A nanobody against a MazG domain protein from Holdemania

The starting design was a 122-residue nanobody that sat with its CDR2 against a helical face of the target and its CDR3 along a neighbouring loop. The target was a Holdemania protein containing the putative catalytic core domain of the NTP pyrophosphohydrolase MazG. All structures and outcomes here were computed, and none was measured in the laboratory.

Target sequence: MASFKSNTQIPLDIDGHQFVIDGISKTVMTAVQVITKRSAELVDRKIDANNSVQLLEQVDDMAAICKDFLISILGLVGYEELMSDRVDDVAYLSDVCQYILQEITAAKTARINRMMGRS

Starting nanobody: QVQLVESGGGSAQPGGSLRLSCAVSGSFYDLLALGWFRQAPGKQRELVARIISFVDIPNYADSVKGRFTISRDNGWNTVYLQSNSLKPEDSAVYYCNVRVIGAEPLEEEDYWGQGTQVTVSS

Structure prediction before any mutation:
Amino acid sequence: MASFKSNTQIPLDIDGHQFVIDGISKTVMTAVQVITKRSAELVDRKIDANNSVQLLEQVDDMAAICKDFLISILGLVGYEELMSDRVDDVAYLSDVCQYILQEITAAKTARINRMMGRS
Amino acid sequence: QVQLVESGGGSAQPGGSLRLSCAVSGSFYDLLALGWFRQAPGKQRELVARIISFVDIPNYADSVKGRFTISRDNGWNTVYLQSNSLKPEDSAVYYCNVRVIGAEPLEEEDYWGQGTQVTVSS
């Protein structure tokens, strides 16, 4: 008897840490919608970059947006494992978010292509 | 200072496709977003699609979602808009836009291309 398993799982390798996420789960789809909305709102917000308080707040908000996405995707335990030997660094957090978002997009594209008979 | 050069506009029939390109050059402290807005006669300029740089995520207007695809090169020097399933409502002047933190002074600035006409026959 043949079995069918849904191919919605996305393996991730982040600096040697292994995770598996469900690319079509409500949690993952909601997290993608939230980071999209929050990042768009942040970019639309006017700041005076010469005001060091506002510039630091912008950087903190970018880091918070990325951190919240990673916690939503990996869970708090997964996030803490990833960050166990790091300080909060907006450049690293944004890079990891970009990687995960690219993997979610690639998996979605691959699924559509298989459904339509493309490679 | 930033310069933007759009290309790829023109005429299409309903259901057709056009690919817009925008070359970005100049200097700035940080890139925040890169993409496309459009303006039809008598209407306000509206977002079509942009990429938000720190997360590398596309942000689409509802009216083009599923029909248009924004992409970029690896160096963030060129942004593309693949415009499929075109409708007469898509007829407008399309403007490349980049939002940056400028290098001197350090403040948020929007730069705009001169625009490229897209005309979809009715």

Numbering runs sequentially along each chain and follows no antibody scheme. In CDR2, I52, F54, V55 and I57 covered a largely nonpolar target patch that included I35, V43, M62, C66 and L101. The backbone of binder S53 and F54 hydrogen-bonded to target Q98, and binder R50 paired with target D44. In CDR3, R99 and L106 hydrogen-bonded to the target backbone at V43 and N50, respectively, while E108 lay against target I47. Each design was built on the baseline, meaning the best design so far, and compared with it.

The first design, R50I, replaced the CDR2 arginine that formed a salt bridge with target D44. It was predicted to bind far worse, and the nanobody could not be placed reliably. Isoleucine has neither the charge nor the reach of arginine, so the loss of the ion pair was the likely cause.

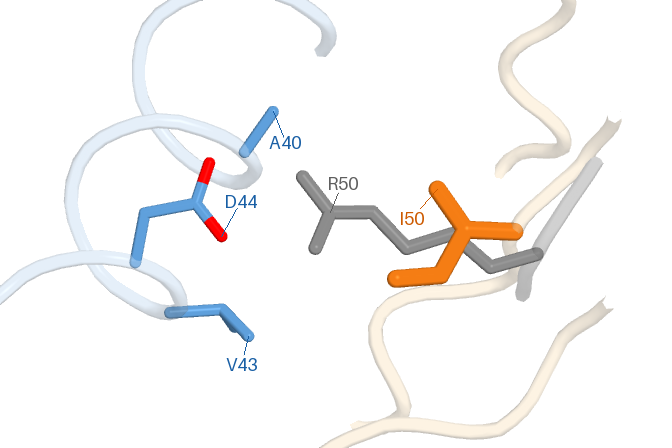
R50I laid onto the earlier pose, with the old side chain in gray, the new one in orange and target A40, V43 and D44 in blue. Throughout, dashed lines are the polar contacts of just the one model drawn; the description keeps to bonds found in a majority of the models.

V55L lengthened a CDR2 side chain that rested against target I35. Computed binding went up, and this design became the baseline. The leucine kept the contact with target I35 and also reached S94, suggesting that its extra carbon filled space between the helices that valine had left open.

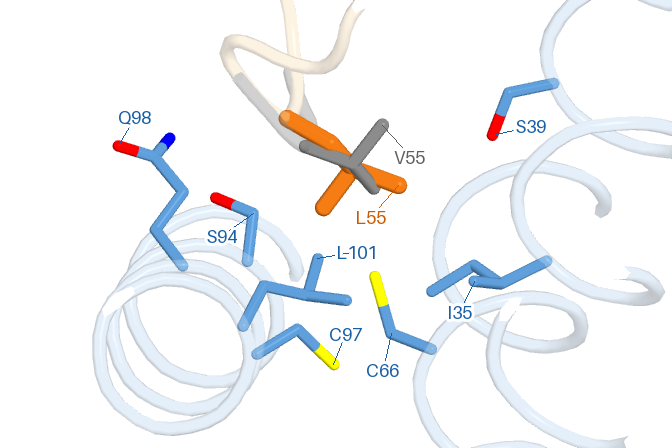
V55L among target I35, C66, S94 and L101.

I52Y put an aromatic ring where the CDR2 isoleucine touched target S39, A40 and V43. The mutation was predicted to impair binding severely. Tyrosine gained a hydrogen bond to target D44 but left S39, and although nearby packing increased, the backbone bond from binder F54 to target Q98 disappeared. The ring probably pushed the loop out of its seat.

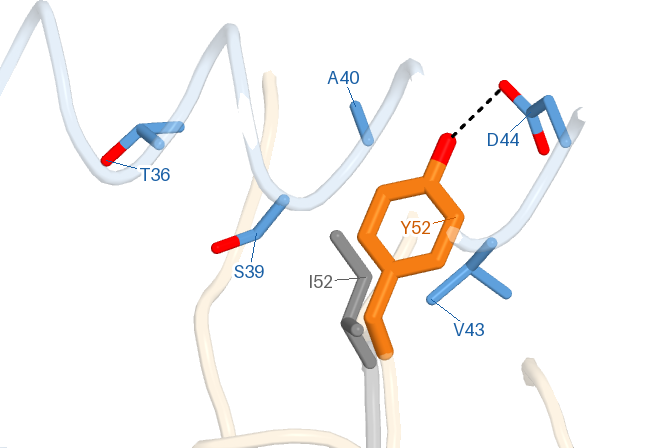
I52Y beside target S39, A40, V43 and D44.

I57T placed a smaller, more polar residue at the CDR2 position that met target T36 and L101. This design was predicted to bind more weakly. Threonine only grazed those two residues, and a new contact between binder N59 and target A40 apparently did not make up for the lost nonpolar packing.

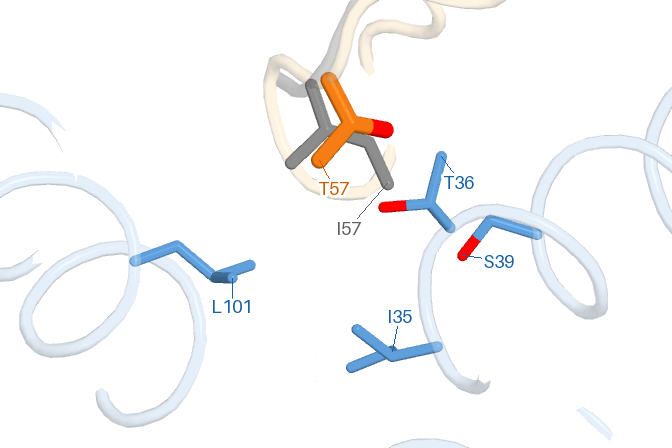
I57T with target I35, T36, S39 and L101.

F54L exchanged the CDR2 ring lying against target S39 and M62 for a branched aliphatic chain. Computed binding fell sharply. The leucine still touched target M62 and kept the backbone bond to Q98, but traded S39 for S94. Hydrophobicity alone seemed insufficient at a site that may need the breadth of a flat ring.

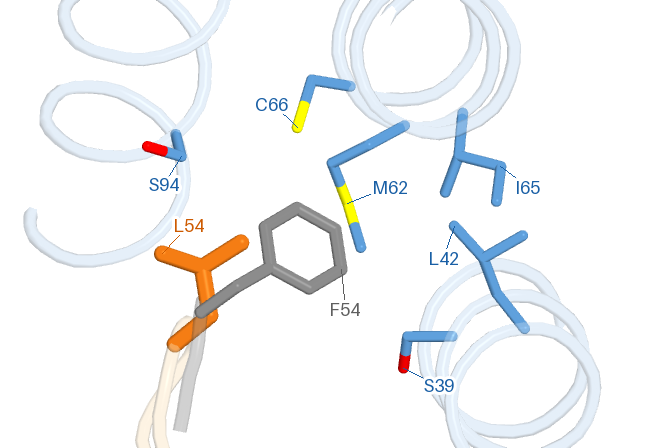
F54L among target S39, M62, C66 and S94.

L55S swapped the leucine touching target I35 and S94 for a small hydroxyl-bearing residue. The design was predicted to bind much worse. No dependable pose emerged, but serine would plausibly leave the space between the helices unfilled and put a polar group in greasy surroundings.

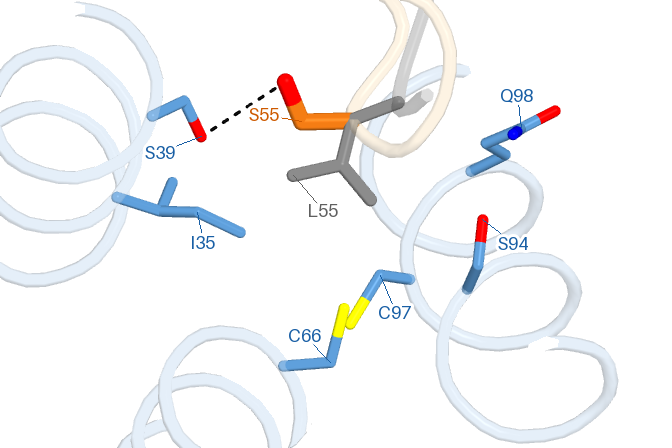
L55S near target I35, C66, S94 and Q98.

F54G removed the side chain that contacted target S39 and M62. This was predicted to diminish binding greatly, and the nanobody's position became uncertain. Glycine offers nothing to replace the ring, and its flexibility may also have loosened CDR2.

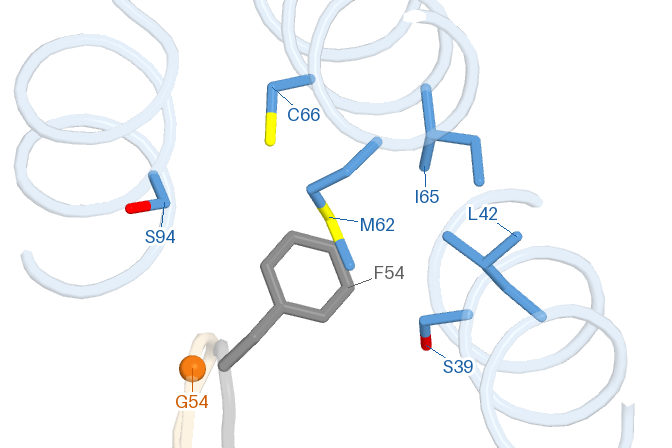
F54G with target S39, L42, M62 and C66.

L55P introduced proline where leucine spanned target I35 and S94. Computed binding dropped steeply, leaving no convincing arrangement of the complex. Proline is shorter, restricts the backbone and lacks an amide hydrogen, so it may have cost both packing and loop shape.

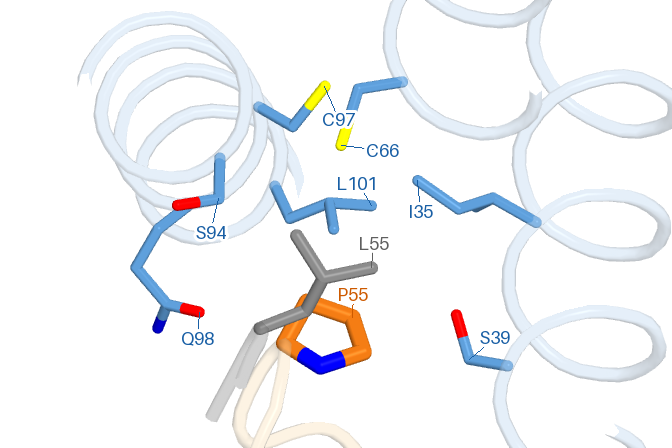
L55P beside target I35, S94, Q98 and L101.

F54T set a short, branched, polar residue in place of the ring against target S39 and M62. The nanobody was predicted to bind far more weakly. Threonine retained only target M62, and the backbone bond to Q98 was gone. Together with leucine and glycine, it pointed to a need for phenylalanine's size and shape.

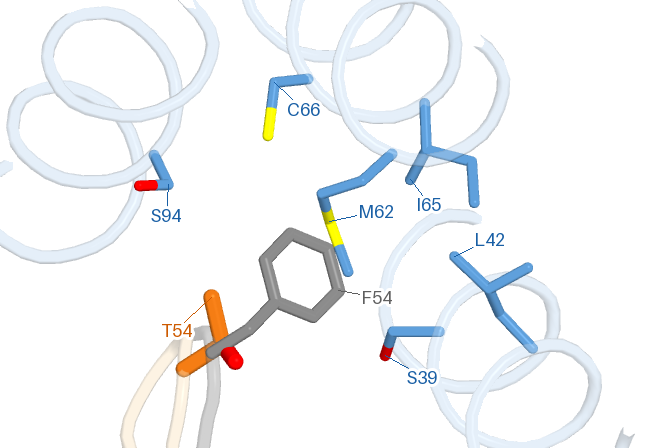
F54T among target S39, M62, I65 and C66.

L55Y brought a larger, aromatic side chain to the position contacting target I35 and S94. It was predicted to impair binding heavily, and no trustworthy pose was found. Tyrosine was probably too bulky for a space that accommodated leucine.

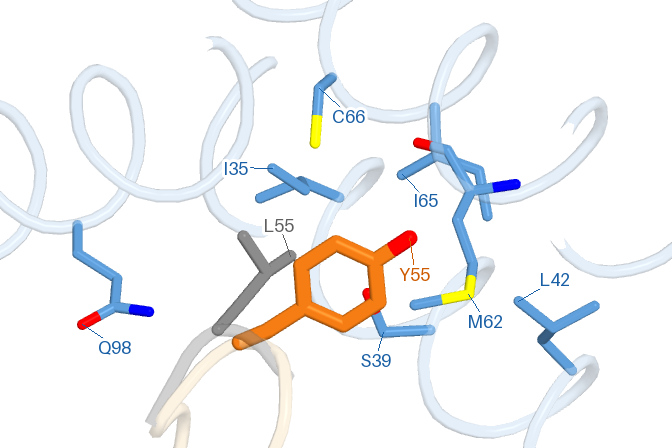
L55Y laid onto the earlier pose, near target I35, L42, M62 and C66.

I57L changed the branching of the side chain against target T36 and L101 without changing its size. The mutation was predicted to improve binding and joined V55L in the baseline. Leucine held both contacts and added target I35. Elsewhere, binder L32, R99 and L106 gained packing against target V43, D44 and L55, respectively, so the new shape may have let the whole nanobody settle more closely.

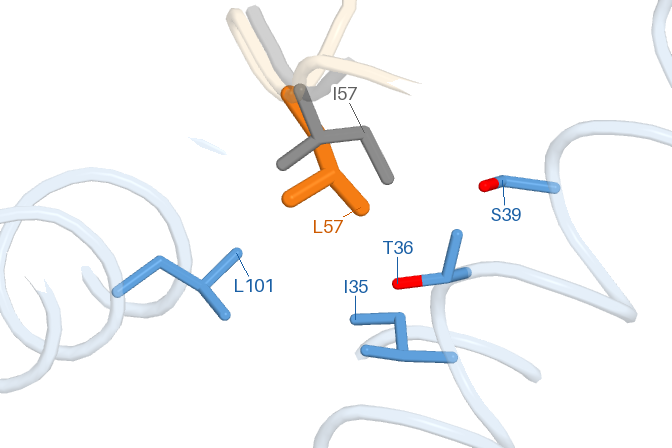
I57L with target I35, T36, S39 and L101.

L55D placed a negative charge at binder position 55, whose leucine now touched only target I35. Computed binding went down a long way, and the complex had no well-defined geometry. Burying a carboxylate without a partner is costly, which likely explained the result.

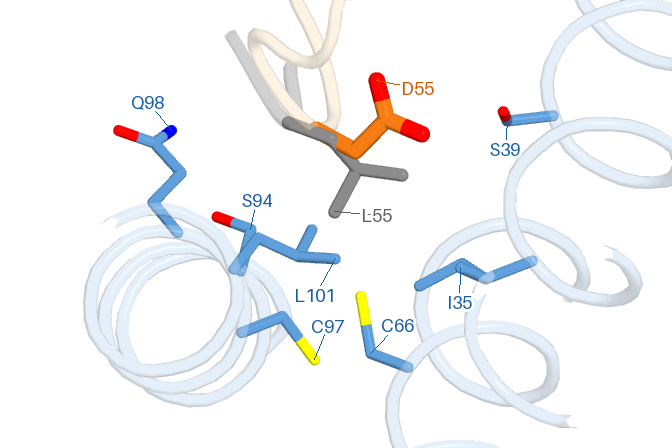
L55D laid onto the earlier pose, among target I35, C66, C97 and L101.

L55S was then tried on this baseline, again removing the leucine next to target I35. Once more the design was predicted to bind far worse and could not be positioned with confidence. Leucine at binder position 57 apparently could not stand in for the one at 55, although both touched target I35.

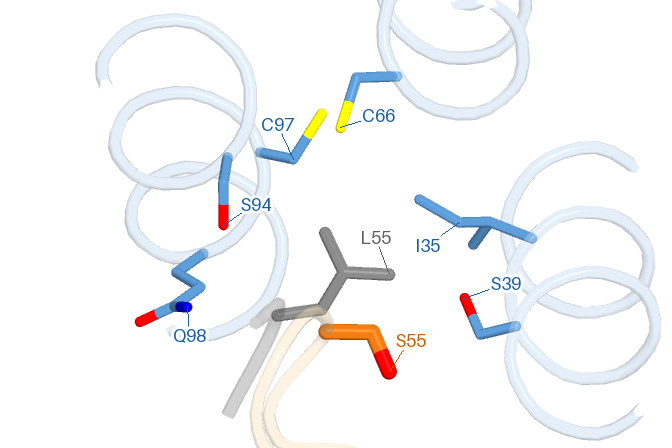
L55S beside target I35, S39, S94 and C97.

E108A trimmed a CDR3 glutamate that by now lay against target K46 and hydrogen-bonded to the backbone of I47. It was predicted to boost binding and was carried forward with both leucines. Alanine nestled against target I47 and made a backbone-to-backbone hydrogen bond with it. Binder R50 and R99 also gained bonds to the target backbone, at A40 and R45. The small side chain probably allowed the two main chains to approach and pair.

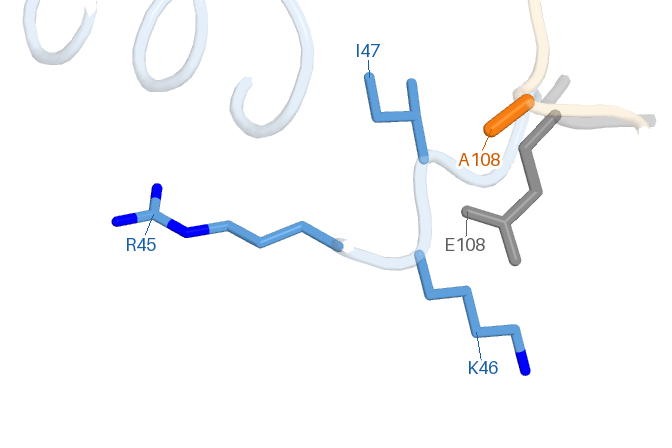
E108A alongside target R45, K46 and I47.

L57D put aspartate where the CDR2 leucine covered target I35, T36 and L101. The design was predicted to bind much more weakly. Aspartate made no lasting contact and the pose shifted, bringing binder Y29 and D30 to the target around D89 and A91 while breaking the bond from binder F54 to target Q98. The nonpolar patch presumably could not accommodate the charge.

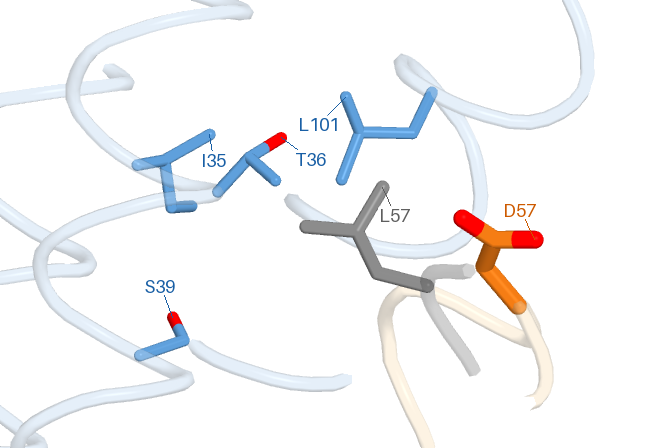
L57D near target I35, T36, S39 and L101.

L55V restored the original valine where leucine now touched target I35 and L101. Computed binding went down. Valine kept target I35 but fell short of L101, and extra packing by binder I52 and F54 did not appear to compensate. Leucine's reach seemed to matter in this background too.

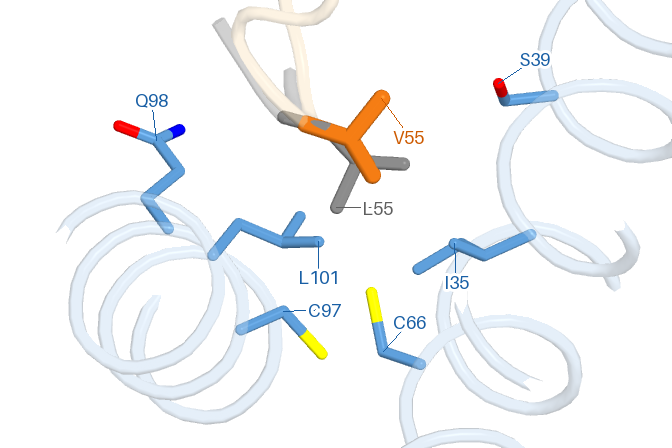
L55V among target I35, C66, Q98 and L101.

L32P altered a CDR1 leucine that leaned on target V43. The mutation was predicted to diminish binding. Proline scarcely reached that valine, and binder I101 lost its contact with target I47. Either the shorter side chain or the constrained backbone could have been responsible.

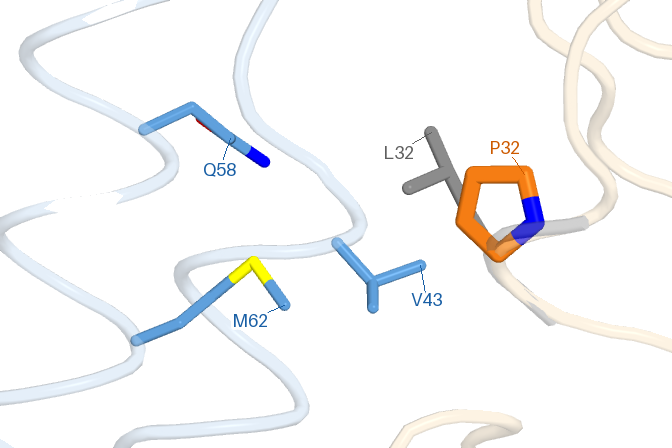
L32P with target V43, Q58 and M62.

I101L rearranged the branching of a CDR3 residue in contact with target I47. Computed binding was essentially unchanged, and the baseline kept its isoleucine. Leucine still met target I47, while binder L32 and P105 lost touch with target V43 and A49. The contacts did not explain why those losses cost so little.

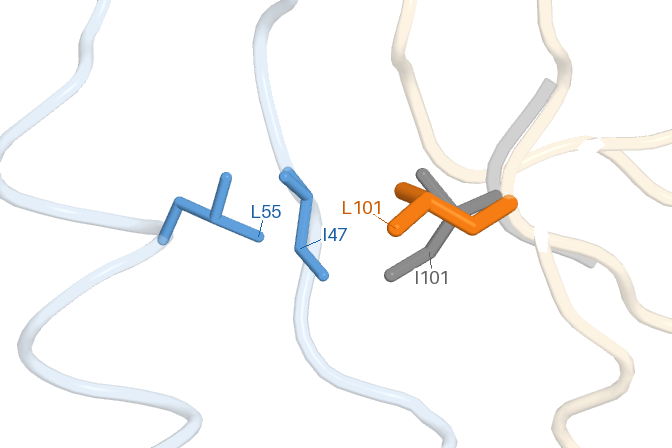
I101L beside target I47 and L55.

The best design overall was V55L/I57L/E108A. It was predicted to bind far more tightly than the starting nanobody, and its interface was modelled with confidence.

Final nanobody: QVQLVESGGGSAQPGGSLRLSCAVSGSFYDLLALGWFRQAPGKQRELVARIISFLDLPNYADSVKGRFTISRDNGWNTVYLQSNSLKPEDSAVYYCNVRVIGAEPLEAEDYWGQGTQVTVSS

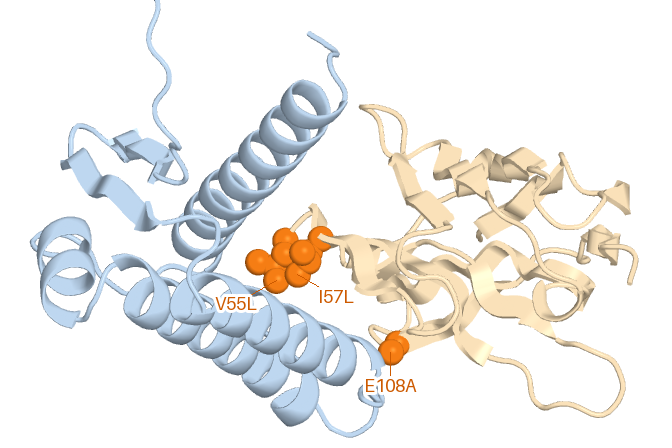
The final complex, with the target in pale blue, the nanobody in pale orange and the V55L/I57L/E108A side chains as orange spheres.

For this target, the predictions favored a closely fitted hydrophobic CDR2 on the helical face. That meant phenylalanine at binder position 54 against target S39, M62 and C66, leucines at binder 55 and 57 over target I35 and L101, and isoleucine rather than tyrosine at binder 52. Beside this core, they favored keeping binder R50 for its salt bridge to target D44. Along the target loop, they preferred alanine to glutamate at binder 108, where the backbone paired with target I47, and accepted either isoleucine or leucine at binder 101.

On the binder, the predictions argued against polar or charged residues at 55 and 57, smaller replacements for the ring at 54, tyrosine at 52 or 55, and proline at 32 or 55. What they favored was a modest adjustment of side-chain length and branching that covered the target's nonpolar patch while preserving the salt bridge and backbone hydrogen bonds around it.